# Antibody Fv design against V-type ATP synthase subunit D

A tryptophan, the only aromatic residue of the site, lay among arginines on a helical surface of V-type ATP synthase subunit D from an uncultured spirochete. Beside it ran an aliphatic patch flanked by acidic residues. All structures and outcomes here were computed, and none was checked by experiment.

Target sequence: MAEPFPPPTKTNLIKEKRSLQLALQGYDLLEKKREILVIELMNRMDALELLEQEIAKMTEKAYATLRQMLLSVGRERALSISSLPVRDITLTASHVNVSGMTLPTLDVHASAPVLHYSFMNSFAVCDETVIEFTELLQKLSTAAGMRSIVWRLAREVRKTQRRVNALDKMVIPRSREIVKFIDASLDERERESLFAVKMLKQRLSEQDQT

Starting Fv: VH: QVQLQESGAEVMKPGASVKISCKATGYTFTDYYMEWVKQRPGHGLEWIGEIYPEEGKAYYNEKFKGKATFTADTSSNTAYMQLSSLTSEDSAVYYCARGTLGFAYWGQGTTLTVSS VL: DIELTQSPATLSVTPGDSVSLSCRASQSVNKYLHWYQQKSHESPRLLIKYASKLESGIPSRFSGSGSGTDFTLSINSVETEDFGMYFCQQTDSSPYTFGGGTKLEIK

Structure prediction before any mutation:
């Protein structure tokens, strides 16, 4: 719903022109913000892609090592081994600043596994399996944090897009319309005044020529 | 890893309502917009709108206001689109989609047939 | 609403040819234009985002260019798997809109 136009005065013309100038400056700033956010988003997505490729390779290796462990010690012993390691996993919340936004991040710290199966056959492959899955867990946690940043950046891009759209589609056109209205109204009053002065001069000239 | 699984094909009578589901896996459902797109022969692809599941806030293409209603169930990671007062014009394939720039992930599509 | 006009409507080529598909916007969309491929009975597949950024997993024979109102999708040395429909999409402003498509078919 459009609000009524302000009275067509010279003061209101100046005010509305100033308001229009501020809206145009705001549009420029928000569009630059959107561009910066998009660039940051693309950089973070590229970094996440590389990390996910690394995770895929680590997963393949970890499951190959697990398969060797299962062949060496059997399923029953492998299940027994899986119940022995003690892992301390610590989650630390922290923050990063991205384009003026403070975004939460999650740091995951896992202790070195404590291995309690010193008398079992194939200890090297069991140790390797535990180490590789522990490293995989840390990388997955890092990837989860990076995904969170990517998704929050994407949300901020959409919010900024909507603000840019509102300025471009509603605020700026409405302000231009108001300026045009006041300008036209003041011009009409000037023409009416000039016509009145012209008519008076014509009457005075006719009287002087009597 | 990201997968969007839509509900199966639907055959409906004119005037009925239908609810199409889109189950998301492989990402944090609540932190990302879900897009809905209609595809009909001769009319190409049409963006219906989007929903942000965490807030439940939906944004609609004006063409589809009153026709489509978006909801999201964060406990099941499922987005829903309800189409009301169905007509033959609503016969189409409907997609859910997600992406950060462009729509990188799409559901398999739900074919809706509205027949008398 | 921003109208996207794609040309040509149909492009018939022999595998190995290089082609360019055009997408023209009715007003500036800056670089917020994306390209999709859709084969029969499949969902669209994102090829190019942000006018020129190749999506992960998409062959390097695809490239995009343009800004503002005029955009081009180029396919260098078309392969048999590339035949299908190609759509552009703008996400500069709501409602997001798609072009009418270009069909790439074998000659």

Numbering is sequential along each chain. Antibody residues are marked VH or VL, and unmarked residues belong to the target. Each design was compared with its parent, the best design up to that point.

1. VH Thr100Asn was predicted to be severely damaging. In the parent, this CDR-H3 threonine rested against Ala154, whereas the variant could not be placed reliably on the target. Asparagine lacks threonine's branching and methyl group, and its amide may have suited this nonpolar spot poorly. The change was dropped.

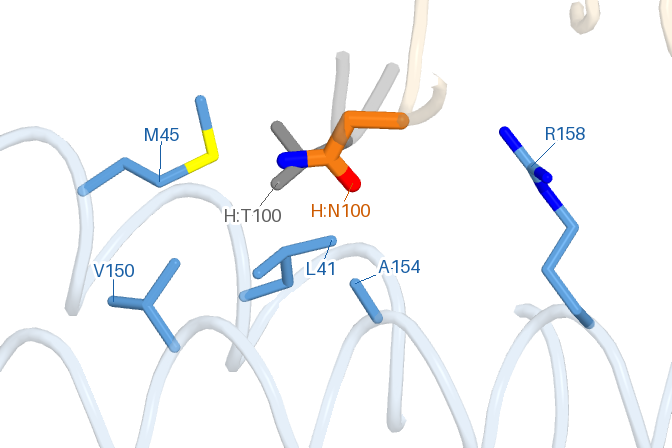
VH Thr100Asn is overlaid on the parent's pose near Leu41, Met45 and Ala154, with the old side chain gray, the new one orange and target residues blue. In every panel, a dashed line is a polar contact in that particular model; some don't hold up in repeat predictions, and the text doesn't count them.

2. With VL Tyr32Arg, predicted binding was much weaker. The CDR-L1 tyrosine had lain against Arg34 and Val38 and hydrogen-bonded to Arg34. The variant had no dependable binding geometry, plausibly because it removed the ring and put a positive charge beside a target arginine. Tyrosine stayed.

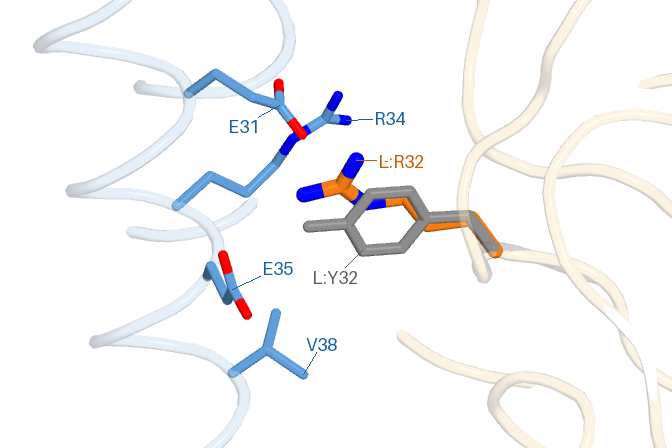
VL Tyr32Arg is overlaid on the parent's pose beside Glu31, Arg34, Glu35 and Val38.

3. VL Tyr50Lys made the Fv far less likely to bind, by the model. The CDR-L2 ring had covered Val38 and Met42, and with lysine the model found no convincing complex. A flexible, charged chain was probably a poor cover for this hydrophobic patch, even with Glu35 nearby. The parent was kept.

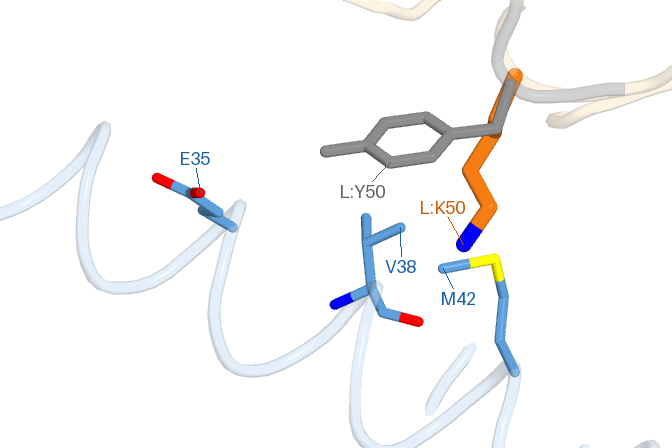
VL Tyr50Lys is shown on the parent's pose with Glu35, Val38 and Met42.

4. VH Tyr33Trp was far inferior by the score and was discarded. The CDR-H1 tyrosine had packed against Arg158 and Arg162, with a hydrogen bond to the latter. Tryptophan often stacks well on arginine, but here the docking became uncertain, perhaps because the larger ring did not fit.

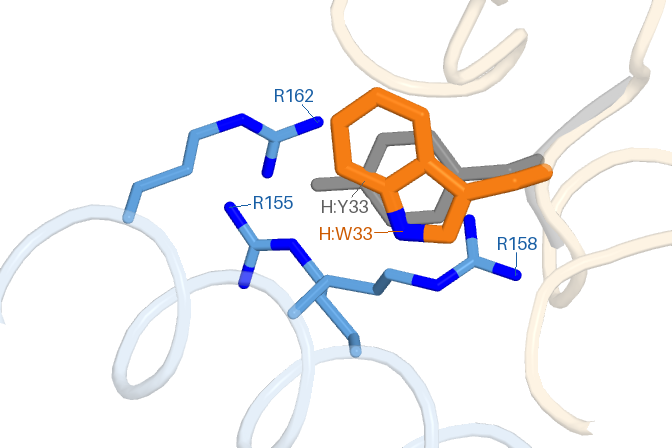
VH Tyr33Trp is laid onto the parent's pose among Arg155, Arg158 and Arg162.

5. VL Tyr96Arg was expected to hurt badly. This CDR-L3 tyrosine had both packed against Gln161 and hydrogen-bonded to it. No trustworthy arrangement emerged for the variant, which lost the ring and may also have been repelled by Arg158. It was not carried forward.

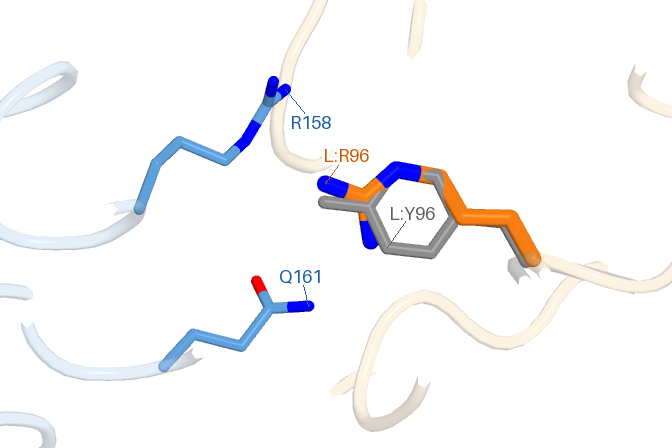
VL Tyr96Arg is superimposed on the parent's pose next to Arg158 and Gln161.

6. VL Tyr96Gln also gave weaker predicted binding, though by a smaller margin. Glutamine made no lasting contact with the target. VH Thr100 left Ala154 and VL Asn30 lost its hydrogen bond to Glu31, while VH Tyr52 gained one to Trp151. Since a neutral replacement also fell short, the tyrosine itself appeared to matter, and it was retained.

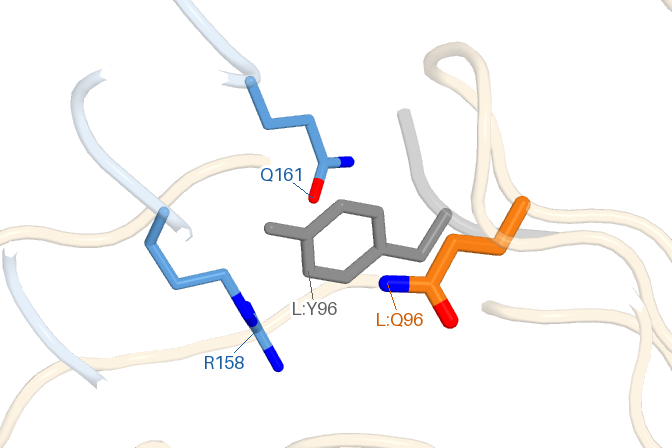
VL Tyr96Gln is shown with Arg158 and Gln161.

7. VH Phe103Gln left predicted binding about the same. Neither side chain at this CDR-H3 position touched the target consistently, which probably explained the indifference. The parent remained in place.

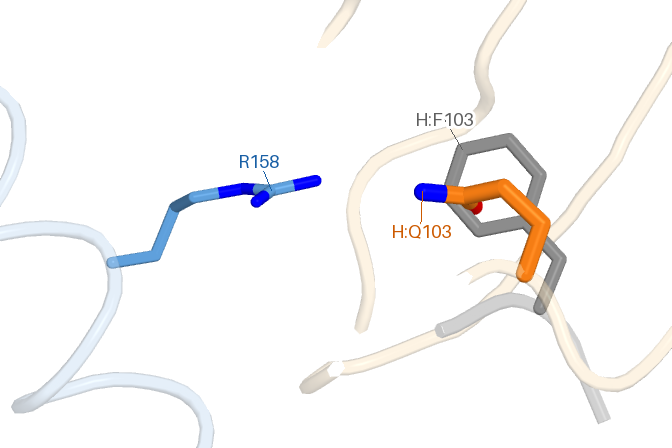
VH Phe103Gln is shown with Arg158.

8. VL Ser94Asp was predicted to be advantageous and became the parent. The CDR-L3 serine had only grazed Gln161 and Asn165. Aspartate formed a salt bridge with Arg162, and its backbone hydrogen-bonded to Lys169. An acid facing this basic stretch seemed to outweigh the loss of the VL Asn30 bond to Glu31 and of VL Tyr96 packing on Gln161.

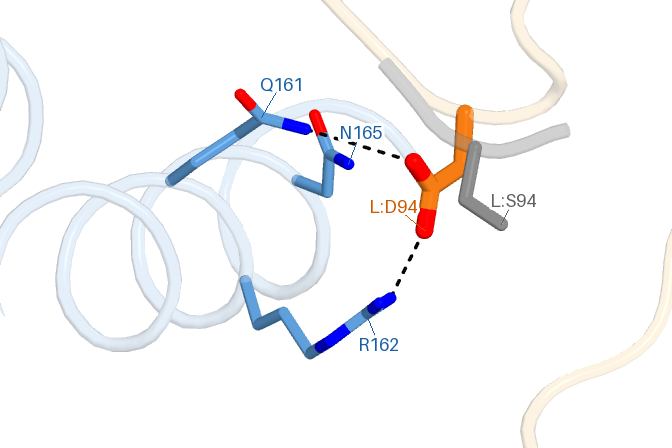
VL Ser94Asp is shown near Gln161, Arg162 and Asn165.

9. For VL Ser93Phe, the model saw little difference. Serine had brushed Asn165 and Lys169, whereas phenylalanine leaned on Asp168, and VL Tyr96 lost its hydrogen bond to Gln161. A hydrophobic ring presumably had little to gain on so polar a surface. Serine was kept.

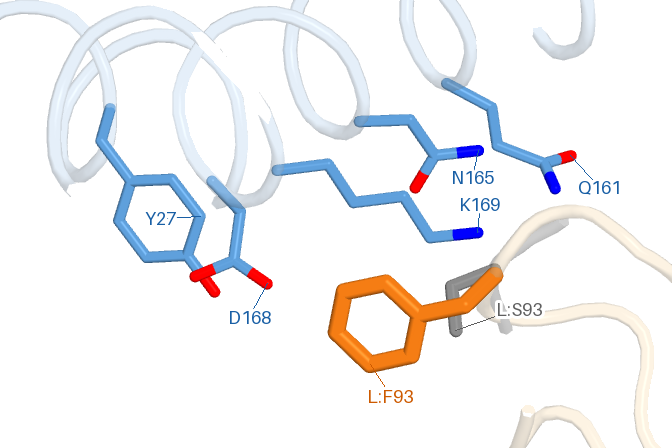
VL Ser93Phe is shown with Tyr27, Gln161, Asn165, Asp168 and Lys169.

10. VL Thr91His was predicted to be tolerated but was not adopted. Threonine had lightly touched Arg34 and Gln161, and histidine was just as marginal against Arg158 and Gln161. Hydrogen bonds appeared from VL Asn30 to Glu31, from the VL Asp92 backbone to Asn165 and from VL Ser93 to Lys169. These may have been offset as VH Tyr32 left Trp151 and VH Tyr52 lost its bond to Arg155.

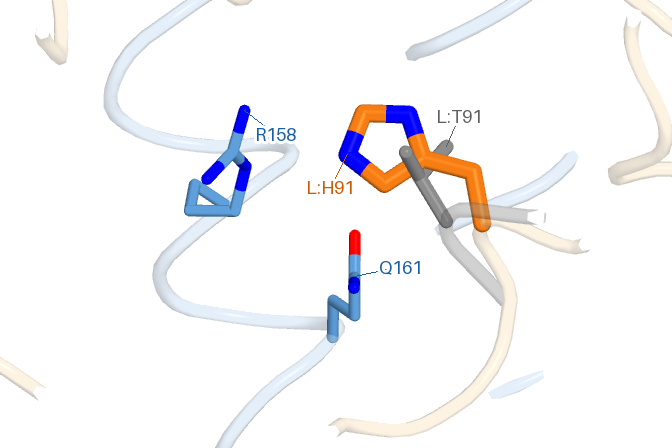
VL Thr91His is shown beside Arg158 and Gln161.

11. VH Tyr33Phe was level with the parent by the score. Phenylalanine packed on Arg158 as tyrosine had. VH Tyr52 gained packing and a hydrogen bond at Trp151, VH Tyr32 lost contact there, and VH Thr100 shifted from Ala154 to Met45. Alongside design 4, this suggested that ring size mattered more than the hydroxyl. Tyrosine stayed.

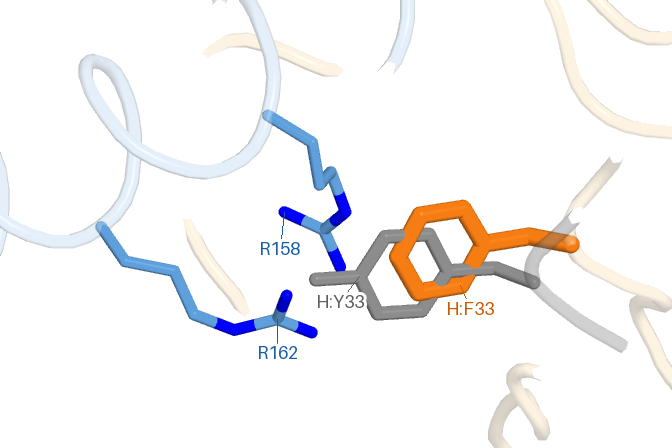
VH Tyr33Phe is shown with Arg158 and Arg162.

12. Predicted binding was stronger with VH Asp31Glu, which was carried forward. Both acids packed against Trp151 from CDR-H1, so the contacts did not explain the gain. The extra methylene may have let the side chain lie more comfortably along the indole.

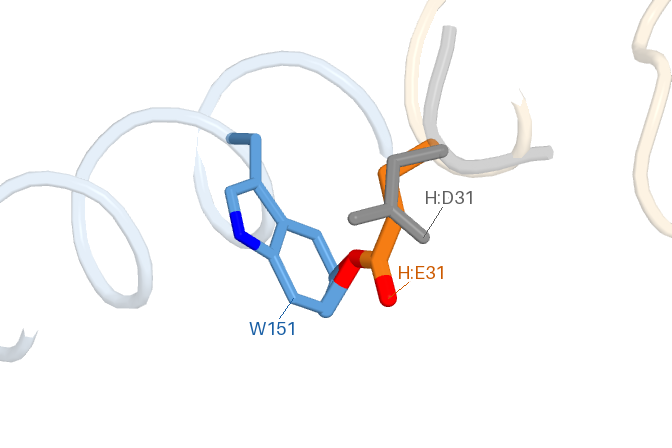
VH Asp31Glu is shown against Trp151.

13. VH Tyr52Pro was expected to help and joined the parent. The CDR-H2 tyrosine had packed on Arg155 and hydrogen-bonded to it, whereas proline sat against Trp151. VH Tyr33 also reached Trp151, and VL Asp94 picked up a salt bridge to Arg162, which was absent from the model of this parent. Hydrogen bonds from VH Tyr33 to Arg162 and from the VL Thr91 backbone to Gln161 disappeared. Proline's compact ring stacks well on aromatics and may have let the loops close around the tryptophan.

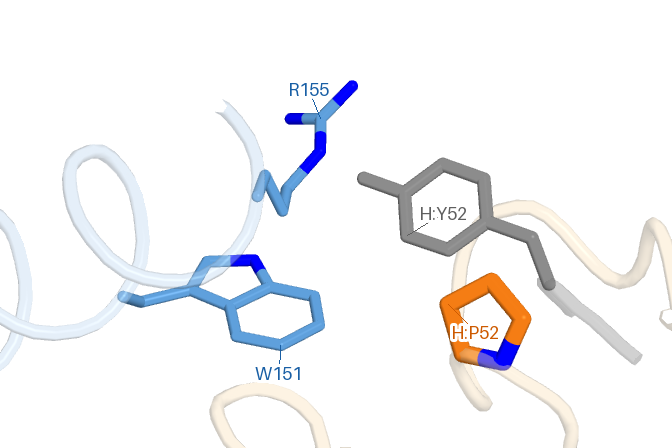
VH Tyr52Pro is shown with Trp151 and Arg155.

14. The reversion VL Asp94Ser was predicted to be roughly neutral. Salt bridges to Arg158 and Arg162 gave way to a backbone hydrogen bond with Lys169. VH Glu50 also lost its salt bridge to Arg162, while VL Tyr96 regained packing on Gln161. The benefit of aspartate in design 8 therefore seemed to depend on context, possibly shrinking after the changes around Trp151. Aspartate was retained.

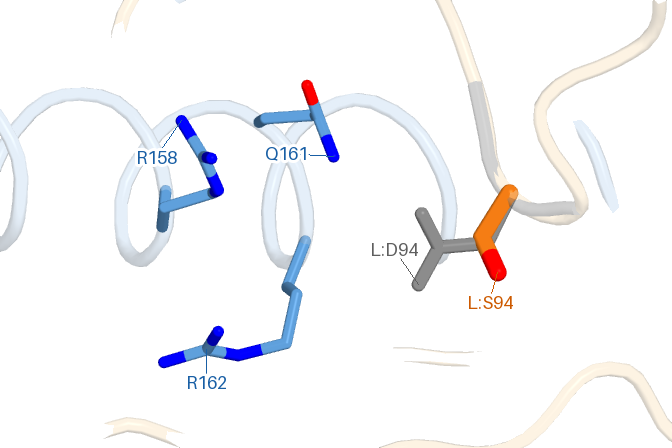
VL Asp94Ser is shown near Arg158, Gln161 and Arg162.

15. VH Tyr32His was about as likely to bind as the parent, by the model. Tyrosine had skimmed Leu48 and Trp151, and histidine skimmed only Trp151. Backbone hydrogen bonds formed from VH Thr30 to Trp151 and from VL Thr91 to Gln161, while VH Thr100 lost contact with Met45. The position appeared peripheral, and the change was left out.

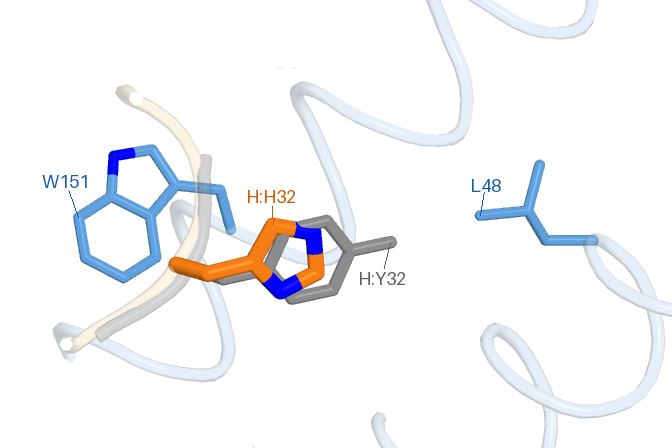
VH Tyr32His is shown with Leu48 and Trp151.

The best Fv overall was design 13, carrying VH Asp31Glu/Tyr52Pro and VL Ser94Asp. Its predicted binding was much stronger than that of the start, although confidence in the modelled interface was only moderate.

Final Fv: VH: QVQLQESGAEVMKPGASVKISCKATGYTFTEYYMEWVKQRPGHGLEWIGEIPPEEGKAYYNEKFKGKATFTADTSSNTAYMQLSSLTSEDSAVYYCARGTLGFAYWGQGTTLTVSS VL: DIELTQSPATLSVTPGDSVSLSCRASQSVNKYLHWYQQKSHESPRLLIKYASKLESGIPSRFSGSGSGTDFTLSINSVETEDFGMYFCQQTDSDPYTFGGGTKLEIK

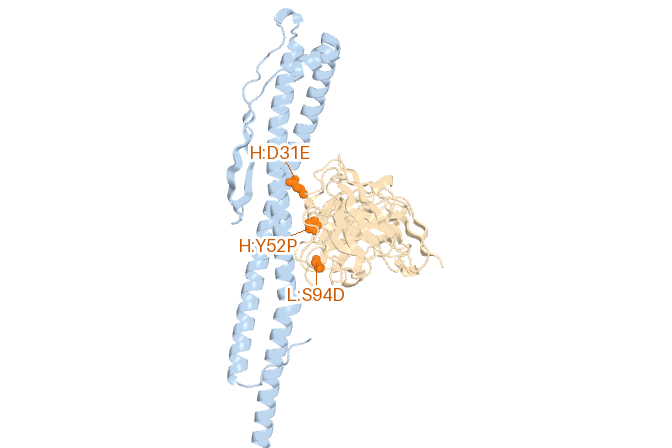
The final complex is shown with the target pale blue, the Fv pale orange and the side chains that differ from the start as orange spheres.

## What the predictions favored

The predictions favored close packing around Trp151, supplied by VH Glu31, VH Pro52 and VH Tyr33. A tyrosine or phenylalanine ring suited VH position 33, which also lay against Arg155 and Arg158. The aliphatic patch called for uncharged cover: VL Tyr32, VL Tyr50 and VH Leu101 over Val38 and Met42, and VH Thr100 against Leu41 and Met45. Tyrosine was also preferred at VL position 96, where it finally packed on and hydrogen-bonded to Arg158.

Acids met the target's arginines, with VH Glu55 at Arg155, VL Asp92 at Arg34, and VH Glu50 and VL Asp94 at Arg158 and Arg162. VL Lys53 paired with Asp46 on the acidic flank. Of these pairings, only that of VL Asp94 was tested, and its predicted benefit varied with the parent.

The changes to avoid, by the model, were basic residues in place of VL Tyr32, VL Tyr50 or VL Tyr96, glutamine at VL 96, tryptophan at VH 33 and asparagine at VH 100. The substitutions tried at VH 32, VH 103, VL 91 and VL 93, where contact was light or absent, made little predicted difference.